The target was a YbeD family protein from an unclassified Mesosutterella, possibly a single domain of it, and the binder was a 116-residue nanobody. All structures and binding changes here were computed, and none was observed experimentally. Numbering runs sequentially along each chain, without an antibody scheme.

Target sequence: MKEENQRRQVLVFPCPFTIKVVGIKRESLFDEINSCVLELCPEYSPEKTARRLSARGRYESFSVVVQAQSREHLDHLYAKLVKIEGVKFVL

Starting nanobody: EVQLVESGGGLVQAGGSLRLFCAASGFTLSDYAMAWLRQAPGKRREWVALINKLGYISYADSVKDRFTISRDNAKNTVSLQMNSLKPEDTAIYFCARFDGDTVDLWGQGTQVTVSS

In silico complex, binder last:
């Protein structure tokens, strides 16, 4: 366990939390991210998600804001998001 | 001053293993998302593996199941275990720290050469 105290941030749930999803730019990626997040976060607002293209336009990042309910909730969100085709990293 | 220093690179036969280390100084590594990237001769720098500040991990498809990123908070290091190495893994490997979704600190890089 020497690691829970190895400096993971202490989160007090529920809390607003921003998850950054970075993937290959493709037409349906945003819709797939939104569908994934809505399954776990029914009050999620896709219109609040900021989108940014990389300098060369090959990747797109999405700053997804959710109301995180627990560490288990975040675990589930990250696990599903990282599996979306075209997603490279989830920050 | 803040810096990242990579080590552990070298020459290895195809099928072999190598472990890279990245030591951070001047900041607490677990407060940031950290990544390994690589650049092969004549190619663009590409993402290899990332661990975010909560401990969630992402891998490039080309290295999934062969490479393992891990973080040692007590030593303030991040490492990359590379197994089943292939000649196409030959590259300079860089450790990187993220500020938001962009890299704001790079290491000097360490060369990995995989011979057939």
């Amino acid at each position: 366990m020497k690691e829970e105290n190895q400096r993971r941030q202490v989160l007090v749930f529920p809390c607003p939390f921003t998850i950054k999803v970075v993937g290959i730019k493709r037409e349906s990626l945003f819709d797939e991210i939104n569908s994934c997040v809505l399954e776990l976060c029914p009050e999620y607002s896709p219109e609040k998600t900021a989108r940014r293209l990389s300098a060369r336009g090959r990747y797109e990042s999405f700053s997804v804001v959710v109301q995180a309910q627990s560490r288990e909730h975040l675990d589930h969100l990250y696990a599903k998001l990282v599996k979306i085709e075209g997603v490279k990293f989830v920050l | 001053e803040v810096q990242l220093v990579e080590s552990g690179g070298g020459l290895v036969q195809a099928g072999g293993s190598l472990r890279l280390f990245c030591a951070a100084s001047g900041f607490t590594l677990s407060d940031y998302a950290m990544a390994w990237l690589r650049q092969a001769p004549g190619k663009r720098r590409e993402w290899v593996a990332l661990i975010n500040k909560l401990g969630y991990i992402s891998y490039a498809d080309s290295v999934k199941d062969r490479f393992t990123i891990s973080r040692d908070n007590a030593k303030n290091t991040v490492s990359l275990q590379m197994n089943s190495l292939k000649p196409e893994d030959t590259a300079i490997y860089f450790c990187a720290r993220f500020d938001g979704d962009t890299v704001d600190l790079w290491g000097q890089g360490t060369q990995v050469t995989v011979s057939s």

The starting design sat mainly on its CDR2. Binder Leu50, Asn52 and Ser58, with framework Trp47, covered target strand residues Phe89 and Leu91, while Leu54 lay against target Phe17. Binder Tyr56 rested on the target helix bearing Arg71, Leu74, Asp75 and Tyr78. In CDR3, Asp101 hydrogen-bonded to target Ser61.

## Design 1

Ile57Leu, Asp99Glu and Gly100Asp together were predicted to strengthen binding. In CDR3, Gly100 had only grazed target Leu91, whereas Asp100 formed a salt bridge with target Lys20. That charge pairing was the likeliest source of the gain, since position 57 still just brushed target Val82 and position 99 made no stable contact. This became the parent sequence.

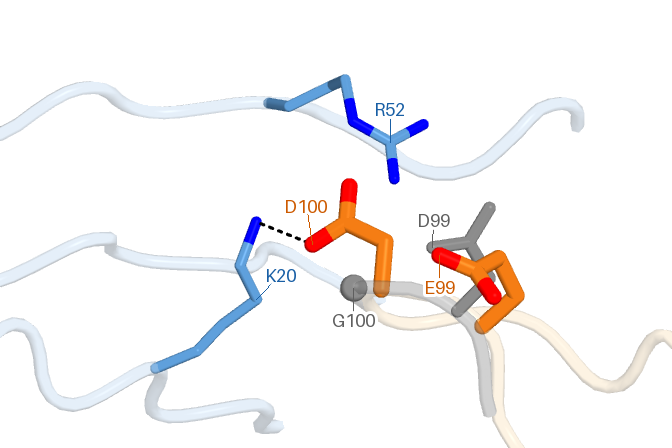
Gly100Asp and Asp99Glu near target Lys20 and Arg52, with old side chains gray, new ones orange and target residues blue. Throughout, dashed lines are the polar contacts of just the one model drawn; the text counts only contacts that most of the models share.

## Design 2

With the CDR2 mutations Leu54Val, Gly55Lys and Leu57Met, predicted affinity was far lower. No reliable pose emerged. The shorter valine may have failed to reach target Phe17 as Leu54 had, or losing glycine may have strained the loop.

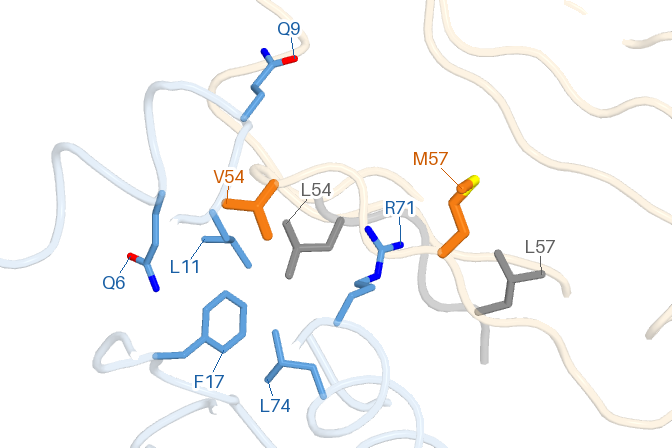
Leu54Val and Leu57Met with target Leu11, Phe17, Arg71 and Leu74.

## Design 3

Asp31Leu and Lys53Pro gave a better predicted binder. Neither old residue had held a contact. Leu31 in CDR1 now packed against target Arg8, and Pro53 in CDR2 lightly touched target Arg7. Removing a lysine near these arginines, or stiffening the loop, may also have helped. Both mutations joined the parent sequence.

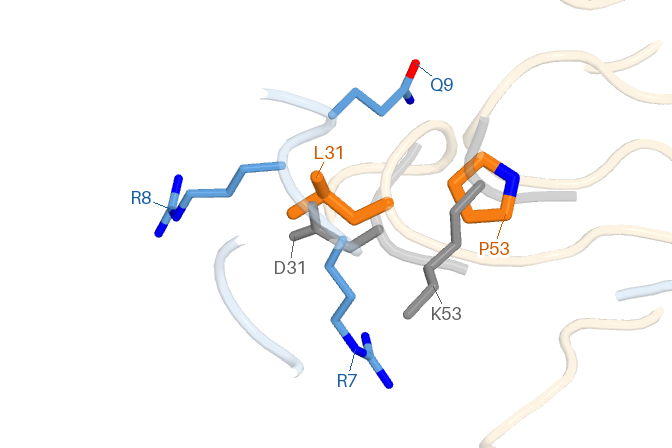
Asp31Leu and Lys53Pro beside target Arg7, Arg8 and Gln9.

## Design 4

Leu31Ala with Ser58Asp was predicted to bind much worse. The complex could not be modelled confidently. Binder Ser58 had packed on target Phe89 and hydrogen-bonded to the Val90 backbone, a snug site probably ill suited to a charge. Alanine also removed most of the side chain that had met target Arg8.

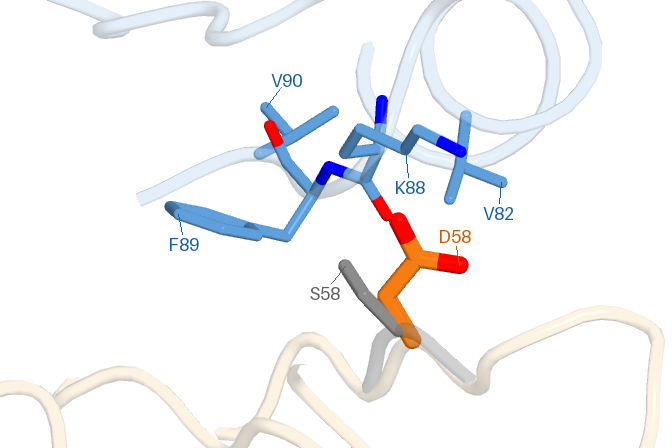
Ser58Asp laid onto the earlier design's pose, with target Val82, Lys88, Phe89 and Val90.

## Design 5

The combination of Pro53Ser, Phe98Asn and Asp100Thr was far inferior by the score. Thr100 could not keep the salt bridge to target Lys20 and only skimmed Leu91. Polar Asn98 gave up the packing of Phe98 on target Phe89 and Leu91, and Ser53 lost the light touch on target Arg7.

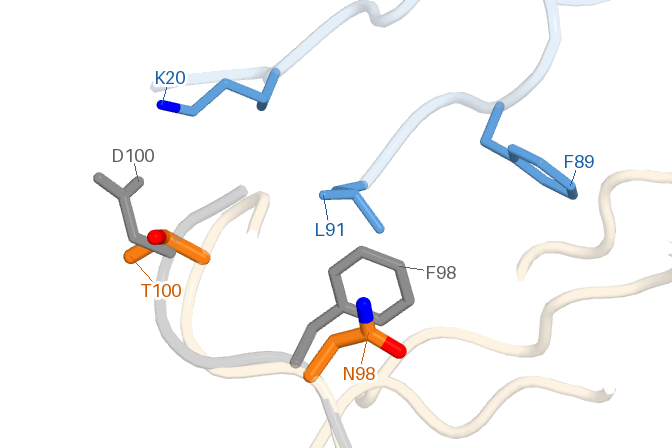
Asp100Thr and Phe98Asn with target Lys20, Phe89 and Leu91.

## Design 6

Leu54Ile and Asp101Pro were predicted to weaken binding greatly. No dependable pose was found. Binder Asp101 had paired with target Arg52 and hydrogen-bonded to Ser61, which a proline side chain cannot do. Isoleucine, branching nearer the backbone, may also have fitted poorly where Leu54 met target Leu11 and Phe17.

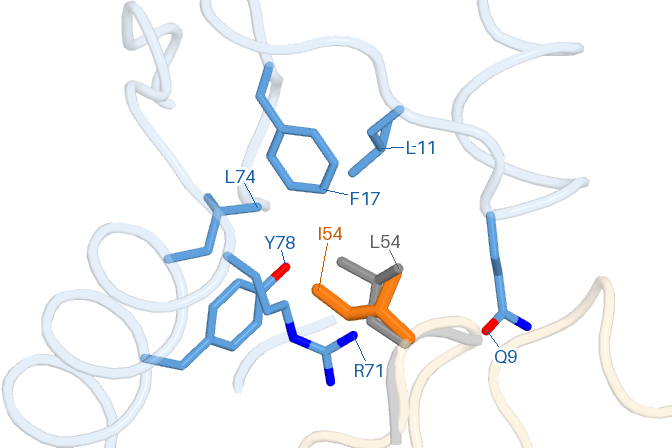
Leu54Ile laid onto the earlier design's pose, with target Leu11, Phe17, Arg71 and Leu74.

## Design 7

Predicted affinity was much lower with Pro53Ser and Leu54Asn. The binder's placement became uncertain. Asparagine is close to leucine in size but polar, so it probably suited the hydrophobic patch at target Leu11 and Phe17 badly. Serine may have loosened the loop as well.

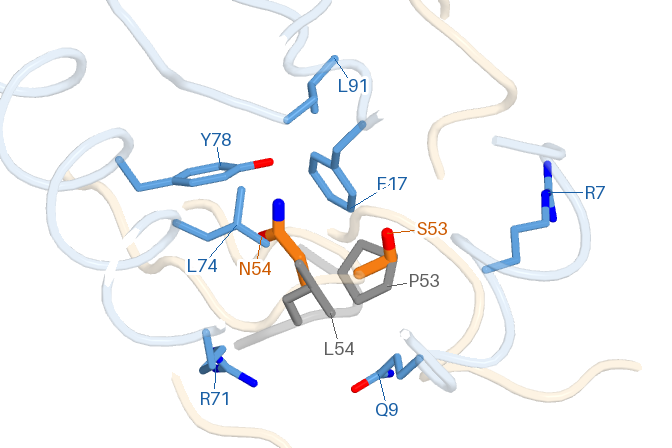
Leu54Asn and Pro53Ser laid onto the earlier design's pose, with target Arg7, Phe17 and Arg71.

## Design 8

Leu50Met plus Asn52Asp made a far poorer predicted binder. Met50 kept leucine's packing on target Phe89 and Leu91. Asp52, however, only grazed target Tyr78 and Leu91, where Asn52 had made a hydrogen bond and packed, respectively. Binder Phe98 also slipped off target Leu91. A charge beside this nonpolar surface seemed the more likely cause.

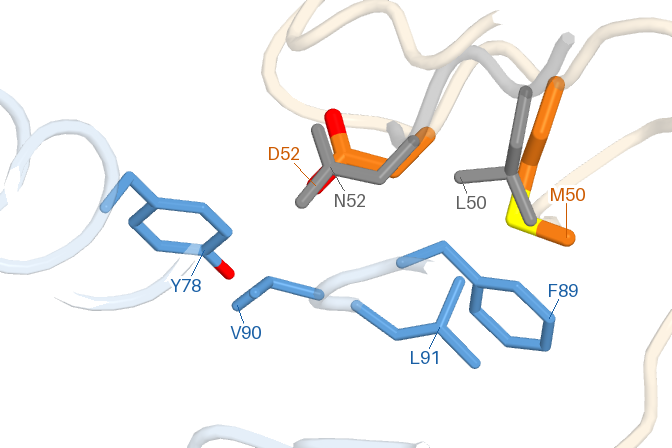
Leu50Met and Asn52Asp with target Tyr78, Phe89, Val90 and Leu91.

## Design 9

The CDR3 pair Phe98Leu and Asp101Glu was predicted to bind better. The longer Glu101 formed salt bridges with both target Lys20 and Arg52, where aspartate had bridged only Arg52, and it kept the hydrogen bond to Ser61. Binder Asp100 also gained packing on target Lys20. These gains apparently outweighed the retreat at position 98, where leucine left target Phe89 and just brushed Leu91. This became the parent sequence.

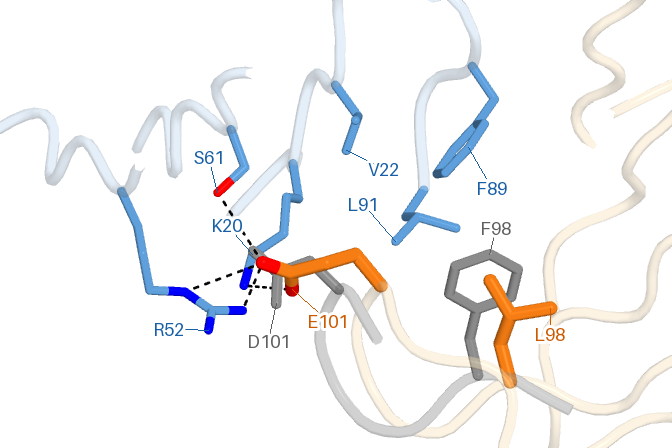
Asp101Glu and Phe98Leu with target Lys20, Arg52, Ser61, Phe89 and Leu91.

## Design 10

Leu31Pro and Glu101Asn scored as far inferior. The model settled on no convincing pose. Leu31 had no stable contact in the current parent sequence, so suspicion fell on neutral Asn101, which could not form salt bridges to target Lys20 and Arg52. Proline might also have distorted CDR1.

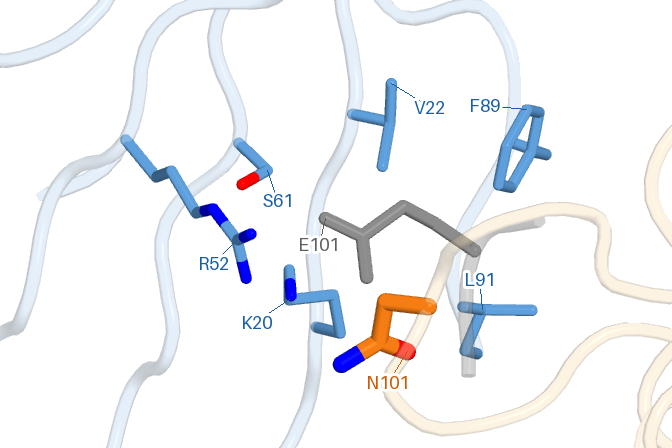
Glu101Asn with target Lys20, Val22, Arg52 and Ser61.

## Design 11

Together, Leu54Phe, Tyr56Phe and Ser58Leu were predicted to bind far worse. The pose was unresolved. The mutations removed the hydroxyls of binder Tyr56 and Ser58, which had hydrogen-bonded to the target's helix and strand, and added bulk beside target Phe17 and Phe89.

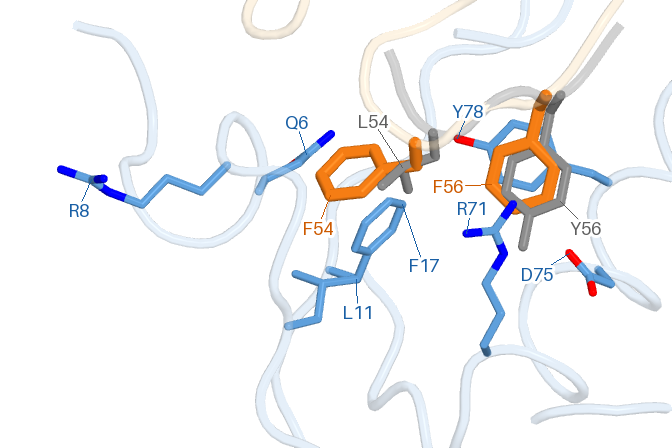
Tyr56Phe and Leu54Phe with target Leu11, Phe17, Arg71, Asp75 and Tyr78.

## Design 12

For Pro53Tyr with Tyr56Phe, predicted affinity fell sharply. Phe56 still packed along the target helix but lost the hydrogen bonds to Arg71 and Asp75, suggesting that the hydroxyl mattered. Binder Leu54 also left target Leu11. New contacts did not compensate: Tyr53 packed on target Arg7, and binder Leu31 and Tyr32 hydrogen-bonded to target Arg7 and Glu4, respectively.

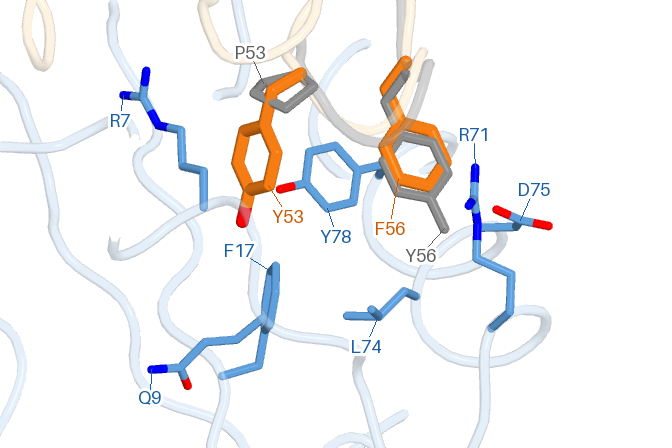
Tyr56Phe and Pro53Tyr with target Arg7, Arg71, Leu74, Asp75 and Tyr78.

## Design 13

Tyr59Arg and Asp100Leu were predicted to weaken binding substantially. Leu100 traded the salt bridge and packing on target Lys20 for glancing contacts with Arg52 and Leu91, again suggesting a need for an acid here. In CDR2, Arg59 lost tyrosine's faint contact with target Lys88, which may have repelled it.

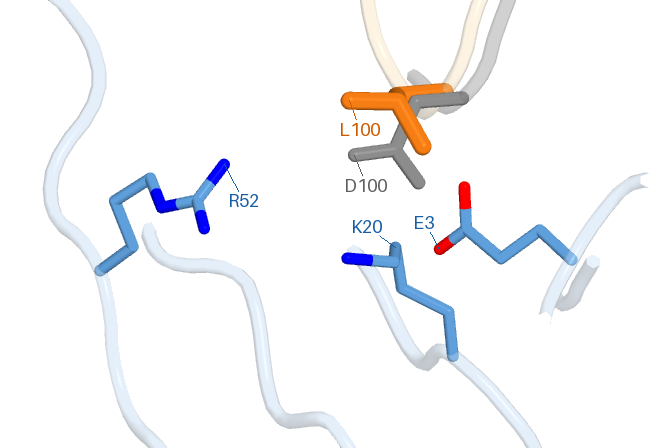
Asp100Leu with target Glu3, Lys20 and Arg52.

## Design 14

Pro53Ser, Leu98Phe and Glu99Phe yielded a much poorer predicted binder. The contacts explained little. Phe98 regained packing on target Phe89 and Leu91, Glu101 added packing on target Arg52, and positions 53 and 99 remained free. Binder Asp100 did lose its packing on target Lys20, and removing an acid or the proline may have had indirect costs.

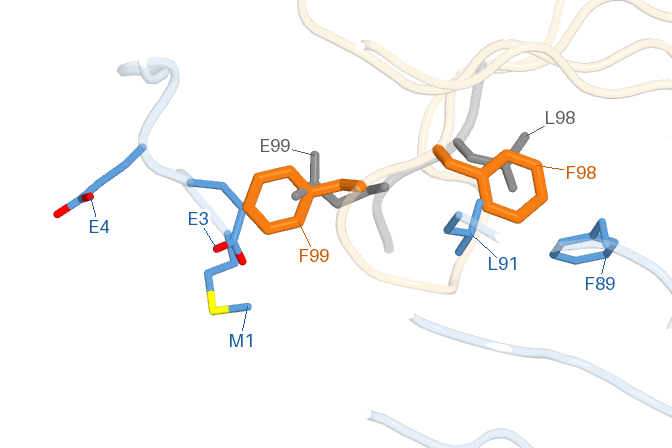
Leu98Phe and Glu99Phe with target Glu3, Glu4, Phe89 and Leu91.

## Design 15

With Tyr56Leu and Ser58Thr, the design was predicted to bind much worse. Leu56 still packed on target Asp75 and Tyr78 but lost Leu74 and all of tyrosine's hydrogen bonds. Thr58 stayed on target Phe89 without bonding to the Val90 backbone. On target Leu91, binder Leu98 gained packing as Asn52 lost it. The missing hydrogen bonds probably accounted for much of the drop.

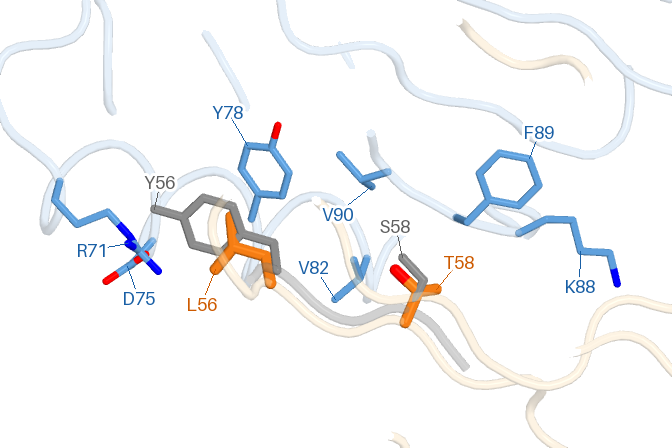
Tyr56Leu and Ser58Thr with target Arg71, Asp75, Tyr78, Phe89 and Val90.

## Design 16

Leu31Gln, Asn52Ser and Leu54Arg left predicted affinity far lower. No trustworthy pose resulted. Arg54 would have brought a positive charge to a hydrophobic patch next to target Arg71, and Ser52 offered less side chain to cover target Leu91.

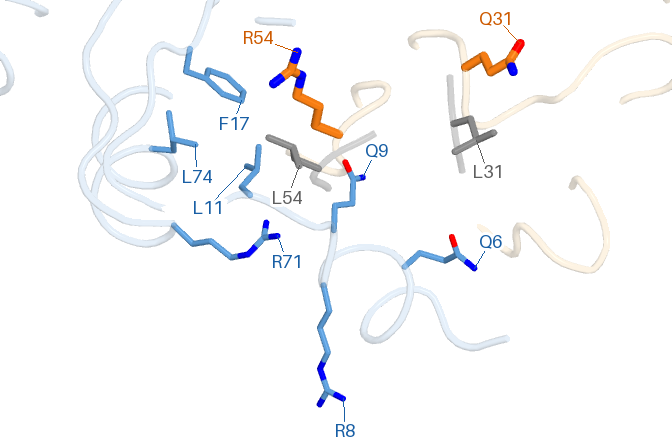
Leu54Arg and Leu31Gln with target Arg8, Leu11, Phe17 and Arg71.

## Design 17

Pro53Gln and Asp100Glu left predicted binding essentially unchanged. Glu100 kept the salt bridge to target Lys20, though not the packing, and Gln53 made no stable contact, like the proline it replaced. Charge seemed to matter more than length at position 100. The parent sequence was retained.

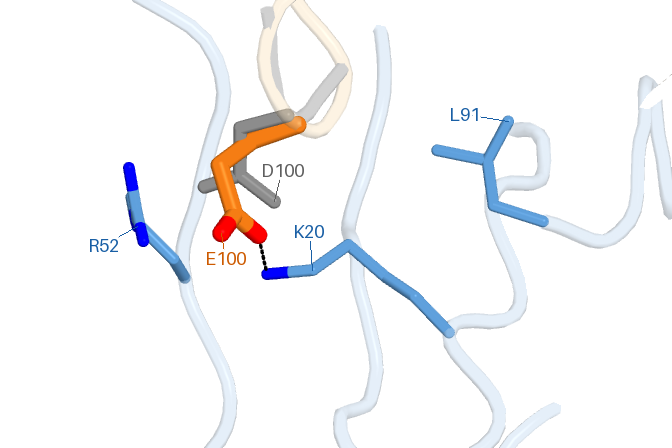
Asp100Glu with target Lys20, Arg52 and Leu91.

## Design 18

The set Ser30Val, Leu50Ser and Tyr56Arg was far inferior by the score. The binder could not be placed with confidence. Ser30 had made no stable contact, but Ser50 removed hydrophobic cover from target Phe89 and Leu91, and Arg56 replaced the helix-binding ring with a like charge beside target Arg71.

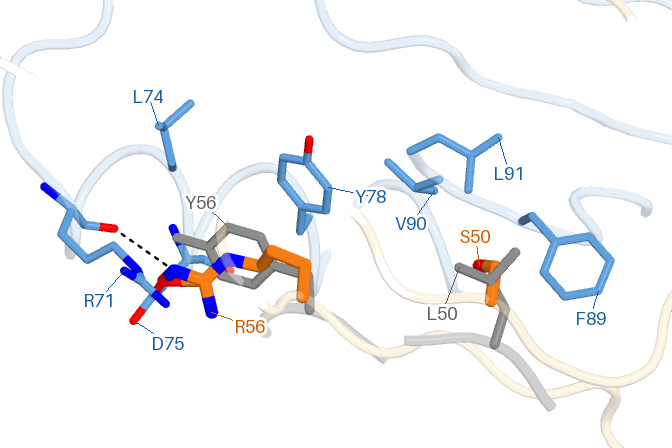
Tyr56Arg and Leu50Ser with target Arg71, Asp75, Tyr78, Phe89 and Leu91.

## The final design

Design 9 was the best overall, with a confidently modelled interface and much higher predicted affinity than the start. It carried Asp31Leu, Lys53Pro, Ile57Leu, Phe98Leu, Asp99Glu, Gly100Asp and Asp101Glu.

Final sequence: EVQLVESGGGLVQAGGSLRLFCAASGFTLSLYAMAWLRQAPGKRREWVALINPLGYLSYADSVKDRFTISRDNAKNTVSLQMNSLKPEDTAIYFCARLEDETVDLWGQGTQVTVSS

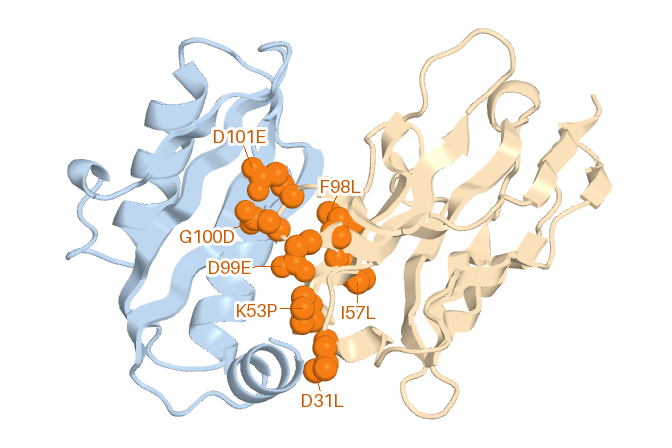
The final complex, with the target pale blue, the binder pale orange and side chains that differ from the start as orange spheres.

## What this target wants

Because mutations always came in groups, the preferences at single positions are inferences.

The predictions favored keeping the binder's central contacts: Trp47 and Leu50 over the target's Phe89 and Leu91 patch, neutral Asn52 against Leu91, and Leu54 against Leu11 and Phe17. They favored tyrosine at binder position 56, with its ring on the target helix and its hydroxyl bonding to Arg71 and Asp75, and a small serine at 58, bonding to the target's Val90 backbone.

In CDR3, they favored acids facing target Lys20 and Arg52: aspartate or glutamate at 100, and glutamate at 101, long enough to reach both.

They disfavored designs that neutralized either acid, put aspartate at binder position 52 or 58, or replaced Leu54 or Tyr56, even conservatively. Extra hydrophobic bulk did not make up for lost hydrogen bonds or salt bridges in the designs modelled.